The starting design is a nanobody that lays its CDR3 loop along a strand of its target, an Entamoeba nucleoplasmin-like domain-containing protein, pairing backbone to backbone.

Target: MEVENYFEIVPAGNMATVQIVEGFALDFFNIALQPSEDQSNSVKVFMVKDEKPILLCILDEKAGMYQIKTNIEIETGSRVIFQVIGKGTVTFSGITYKTNFDDGACSCEECGMEEADSGEEEISNE

Starting nanobody: QVQLQESGGGLVQAGGSLRLSCAASGFTVSDYDMGWYRQAPGKEREFVAWIGPDGRTLYADSVKGRFTISRDNAKNTVYLQMNSLKPEDTAVYYCARERKIRAGYTTYWGQGTQVTVSS

A model of the two together, with the target as the first chain:
Amino acid sequence: MEVENYFEIVPAGNMATVQIVEGFALDFFNIALQPSEDQSNSVKVFMVKDEKPILLCILDEKAGMYQIKTNIEIETGSRVIFQVIGKGTVTFSGITYKTNFDDGACSCEECGMEEADSGEEEISNE
Amino acid sequence: QVQLQESGGGLVQAGGSLRLSCAASGFTVSDYDMGWYRQAPGKEREFVAWIGPDGRTLYADSVKGRFTISRDNAKNTVYLQMNSLKPEDTAVYYCARERKIRAGYTTYWGQGTQVTVSS
């Protein structure tokens, strides 16, 4: 199973859409709030599915709530939105991986692999 | 920190013009595919215009000939010049940065700016 690290940094007031192509999935395991000097950051973190916001967590510096562990899978071929409301910036951490090769007996070159995955990725640390 | 800030929206009469701006920070706009999308009440967010790192542009059929996407690399800003506006152009307009990943792609959205075209 080919696994790649996935990180998404989303400031409050912004959204990120993740489109997962067929044959891949995304699992994310952690949501973390960036600390501030005055300890005033506080966010509500949503995943929007089928136009319905699903509250994943509330992180709040004054309450000492800086992160949660998650176990959420974004299924193959799906599109989801991460939305952050409040003050601060959050990082989603996880992995992406291929799903259509998990049962083992694949005739490798005919499994639909193609060259289009050579694109360059950048992850902003800011 | 990556940020997109839209401005330039407002109320305008049909046939009029607006210029939307998207000021970016935390990354260089000329390194990414940048776009404008819009969302009218009760409708899905739809593609409007796109500009790639090489300067190539694409437009939705509904706006071709009326809208022009451009960028100013010195100001790290992307623009949407909207001419000959129609009431059906009424929507919240969002600036977007596209990032390709192996498993697909992600779109980073601004907060949006309202454009209202009165008849």

Numbering is sequential along each chain, not by an antibody scheme. Binder Ala103, Tyr105, Thr107 and framework Trp109 pair with target Val21, Gln19, Thr17 and Met15, respectively. Every replacement below is in the binder. Nothing was measured in a lab: structures and outcomes alike are computed predictions.

Problem: What does Ala103Val do?

Solution: It is predicted to be harmful. Alanine rests against target Phe24 and Thr96, and with the larger valine the nanobody has no reliable placement. The starting design remains the current lead.

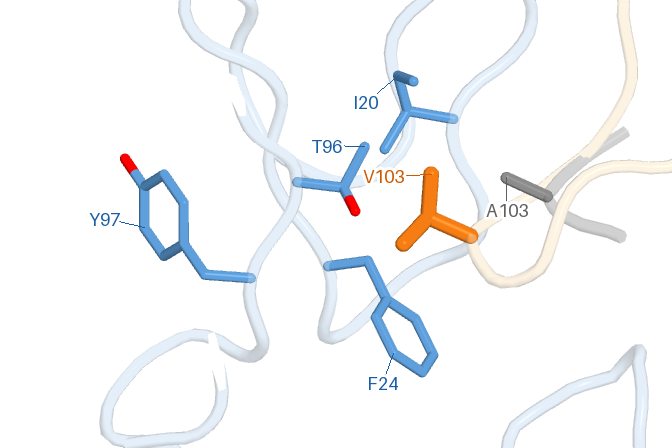
Ala103Val, old side chain gray and new orange, with target Ile20, Phe24 and Thr96 in blue. Only one of the repeated predictions is pictured each time, with dashes for its possible hydrogen bonds; the discussion ignores those that don't recur across predictions.

Problem: How does Thr107Glu fare?

Solution: The prediction is harmful. Threonine pairs with target Thr17, whereas the variant finds no dependable pose. Glutamate may support a strand less well than β-branched threonine.

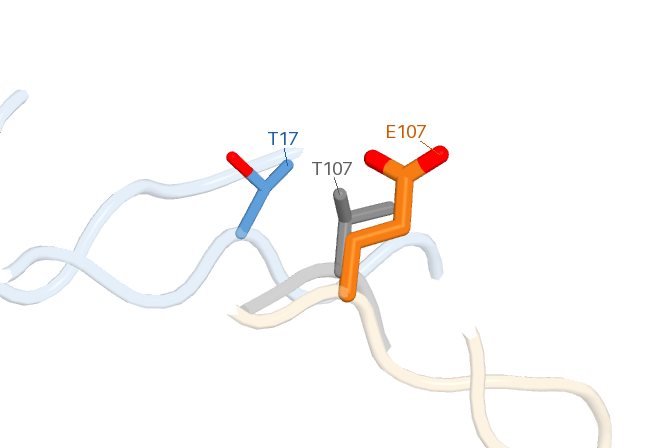
Thr107Glu, overlaid on the earlier pose beside target Thr17.

Problem: What about Tyr32Arg with Tyr105Gln?

Solution: The pair is predicted to be harmless but no better, and is not kept. Binder position 32, in CDR1, makes no lasting contact either way. Position 105 loses its backbone bond and packing with target Gln19, and the nanobody sits differently.

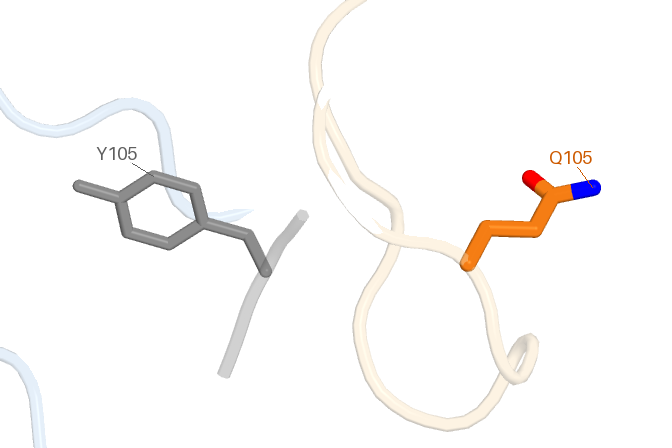
Tyr105Gln, with the old binder overlaid on the new pose.

Problem: What happens when Ile101Trp accompanies Ala103Val?

Solution: This is predicted to be very helpful, and becomes the current lead. Isoleucine touched target Tyr6 and Glu121; tryptophan hydrogen-bonds to Tyr6 and lies against Tyr6, Ile20 and Thr96. Valine keeps alanine's contacts and adds target Ile20. Binder Arg99 and Thr106 gain hydrogen bonds, while some packing is lost elsewhere.

Since valine alone was unfavorable, tryptophan makes the difference here, perhaps by anchoring its broad ring on a largely hydrophobic patch. Whether it needs valine is untested.

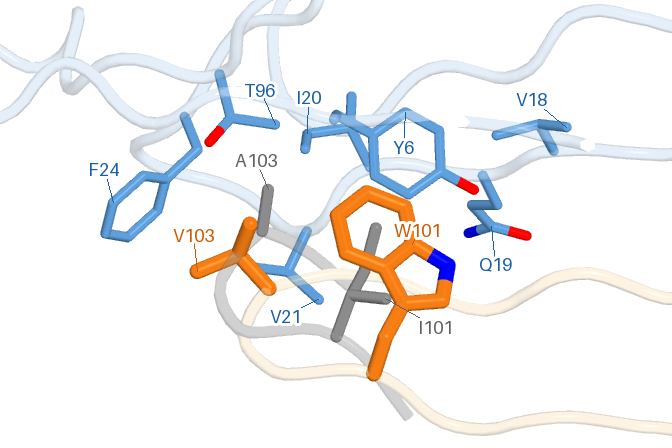
Ile101Trp and Ala103Val with target Tyr6, Ile20, Phe24 and Thr96.

Problem: What does Thr107Glu do in this new setting?

Solution: It is predicted to be very harmful. The pose that paired threonine with target Thr17 again becomes uncertain, suggesting that glutamate suits neither background.

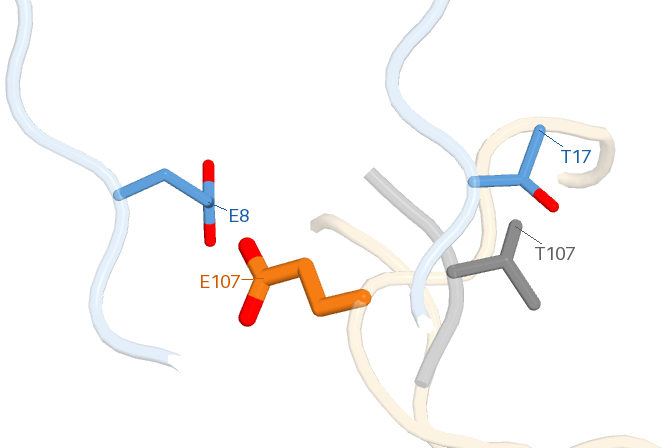
Thr107Glu, overlaid on the earlier pose near target Glu8 and Thr17.

Problem: And Arg99Gly with Thr107Arg?

Solution: Together they are predicted to be very harmful. Arg99 made a hydrogen bond to target Tyr6 and a salt bridge to Glu8, and Thr107 paired with the target strand. This design cannot be placed confidently, and neither replacement can be blamed alone.

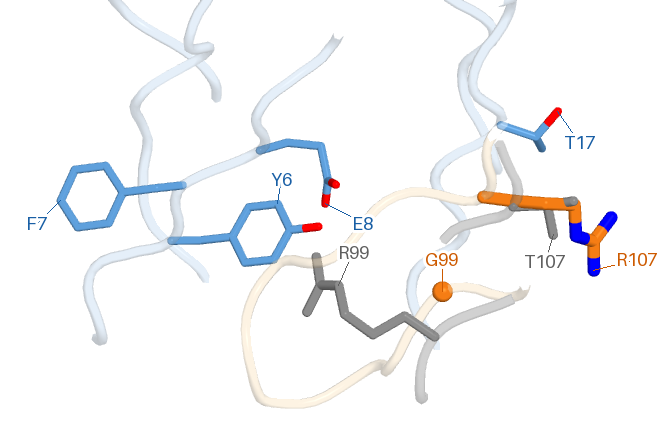
Arg99Gly and Thr107Arg, overlaid on the earlier pose near target Tyr6, Glu8 and Thr17.

Problem: What follows from Gly104Met?

Solution: A strongly harmful effect is predicted. Glycine only grazes target Gln19, Ile20 and Val21, yet methionine leaves no convincing pose. A side chain may crowd the strand or distort the loop.

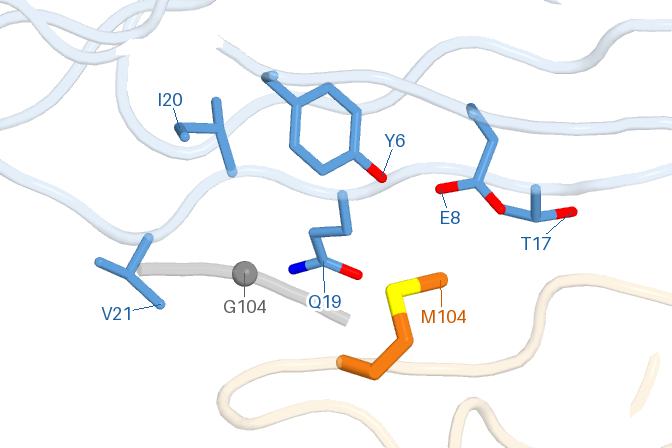
Gly104Met, overlaid on the earlier pose along target Gln19, Ile20 and Val21.

Problem: How does Tyr108Phe compare?

Solution: It is predicted to be very harmful. In the current lead, tyrosine touches target Ala16 and hydrogen-bonds to Glu8 and the Ile9 backbone. Phenylalanine lacks only the hydroxyl, yet the placement becomes unreliable, so that group's bonding probably matters.

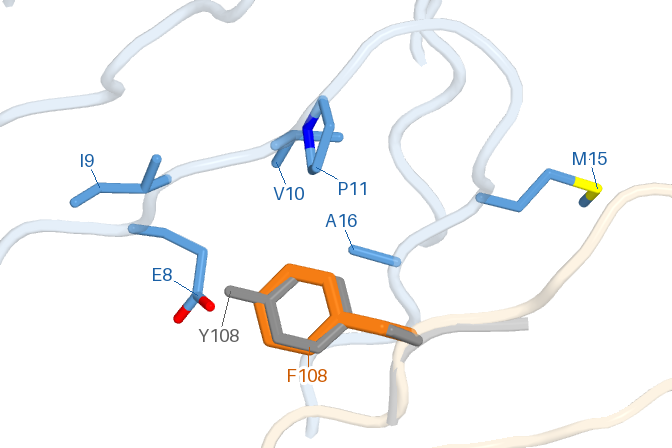
Tyr108Phe with target Glu8, Ile9 and Ala16.

Problem: What do Arg102Asn and Val103Met do together?

Solution: The prediction is very harmful, with no settled pose. Arginine formed a salt bridge with target Glu4, and valine nestled against Ile20, Phe24 and Thr96. Methionine may fit that patch poorly, but its effect is not isolated.

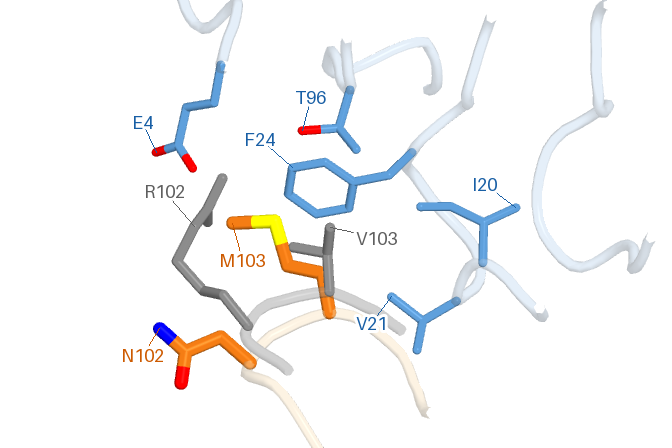
Arg102Asn and Val103Met, overlaid on the earlier pose near target Glu4, Ile20 and Phe24.

Problem: What about Tyr32Glu with Arg102Asp?

Solution: The pair is predicted to be helpful, and both join the current lead. Neither new residue contacts the target steadily, and the salt bridge to target Glu4 disappears. Binder Gln111 gains contact with target Gly13, while binder Tyr108 loses its bond to target Ile9. These contacts do not explain the gain.

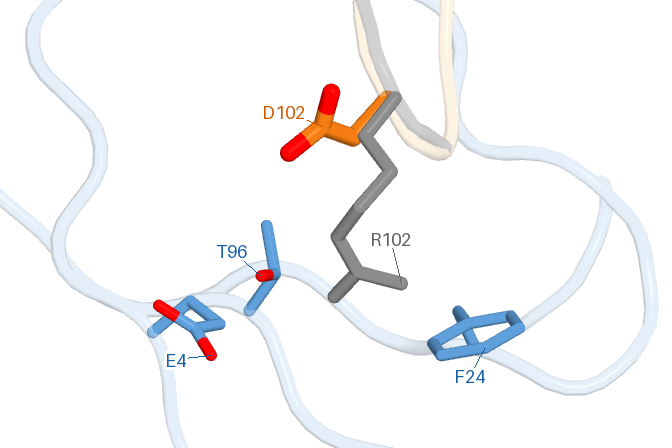
Arg102Asp with target Glu4, Phe24 and Thr96.

Problem: How do Val103Thr and Tyr105Asn fare?

Solution: They are predicted to be very harmful. Valine met target Ile20 and Phe24, while tyrosine lay against and hydrogen-bonded to Gln19; now the pose is uncertain. A hydroxyl in the hydrophobic patch, the missing ring, or both could be responsible.

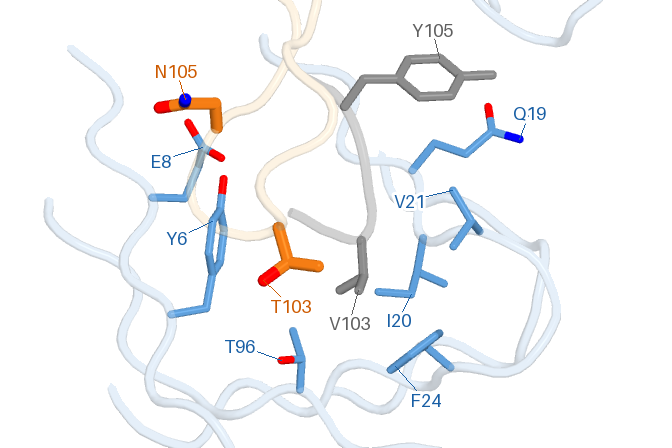
Val103Thr and Tyr105Asn, overlaid on the earlier pose near target Gln19, Ile20 and Phe24.

Problem: What does Gly104Ala do?

Solution: It is predicted to be very harmful. Even a methyl group beside target Gln19 to Val21 leaves no trustworthy pose. Together with the methionine result, this suggests that the loop needs glycine's small size or backbone freedom.

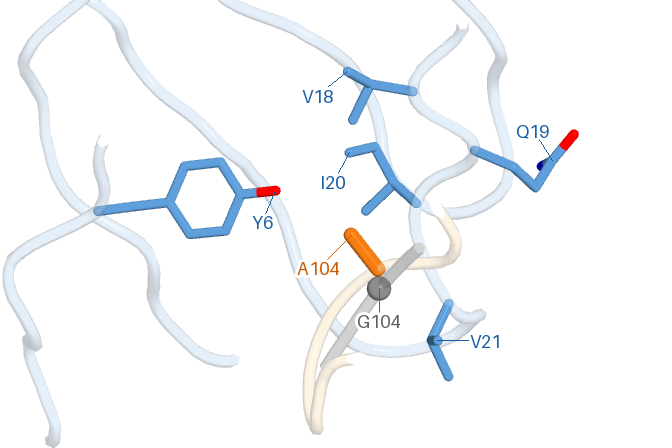
Gly104Ala beside target Gln19, Ile20 and Val21.

Problem: And Thr106Ser?

Solution: The predicted effect is very harmful. Threonine hydrogen-bonds to target Tyr6 and Glu8 and presses against Glu8. Serine retains a hydroxyl but yields no reliable placement, so threonine's methyl may orient that group or steady the strand.

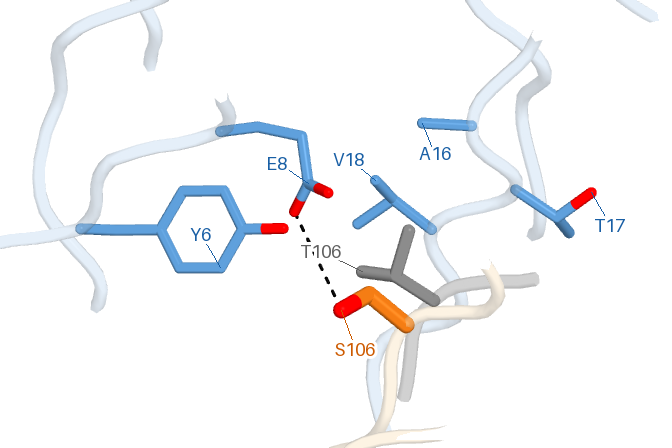
Thr106Ser with target Tyr6, Glu8 and Val18.

Problem: What follows from Arg99Val?

Solution: It is predicted to be helpful, and enters the current lead. Arginine's hydrogen bond to target Tyr6 and salt bridge to Glu8 vanish, valine makes no lasting contact, and binder Gln111 loses its packing against target Gly13. The contacts offer no explanation; valine might favor the loop's extended shape.

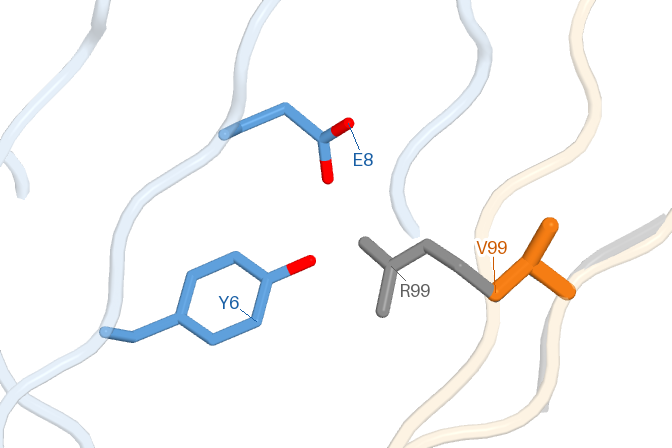
Arg99Val with target Tyr6 and Glu8.

Problem: What happens with Val103Met and Tyr108Trp?

Solution: This design is predicted to be harmful. Methionine keeps the backbone bond to target Val21 and touches Phe24 and Thr96, but loses Ile20. Tryptophan spreads over target Ile9, Val10, Pro11 and Ala16 but lacks tyrosine's bond to Glu8. Either loss could matter.

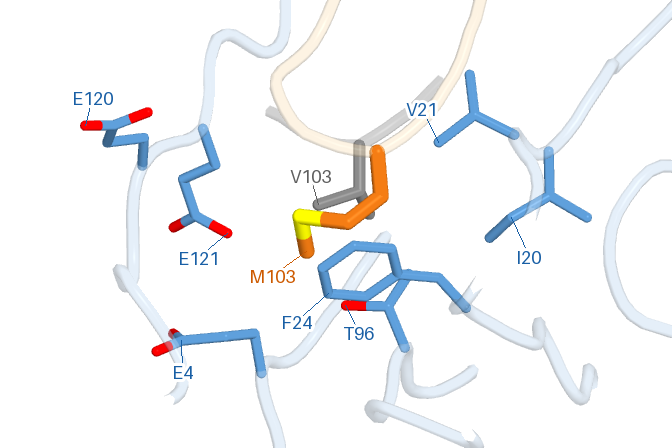
Val103Met with target Ile20, Val21, Phe24 and Thr96.

The best design carries Tyr32Glu, Arg99Val, Ile101Trp, Arg102Asp and Ala103Val. It is predicted to be far better than the start, with a confidently modelled interface.

Final nanobody: QVQLQESGGGLVQAGGSLRLSCAASGFTVSDEDMGWYRQAPGKEREFVAWIGPDGRTLYADSVKGRFTISRDNAKNTVYLQMNSLKPEDTAVYYCAREVKWDVGYTTYWGQGTQVTVSS

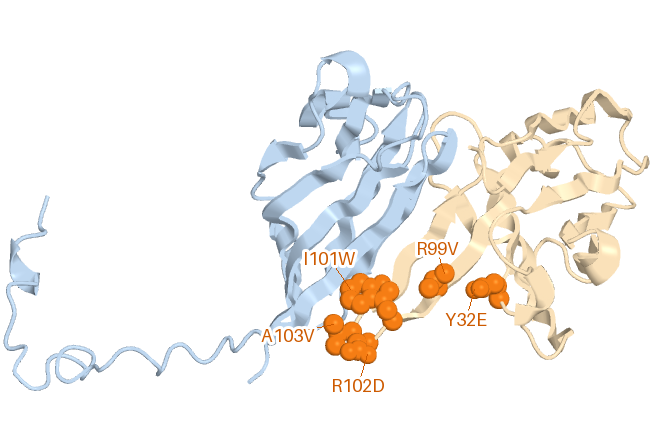
The final complex, target pale blue and binder pale orange, with changed side chains as orange spheres.

For this target, the predictions favor a binder whose positions 103, 105, 107 and 109 pair with the target backbone from Met15 to Val21. They favor a large aromatic Trp101 together with a compact hydrophobic Val103 over the target patch around Tyr6, Ile20, Phe24 and Thr96. Binder Thr106 and Tyr108 offer hydroxyls to target Glu8, position 104 is best left as glycine, and Tyr105 and Thr107 are worth retaining.

The predictions argue against glutamate at binder position 107, against trimming Thr106 or Tyr108 and, less certainly, against longer or polar side chains at 103. The salt bridges from binder Arg99 and Arg102 appear dispensable.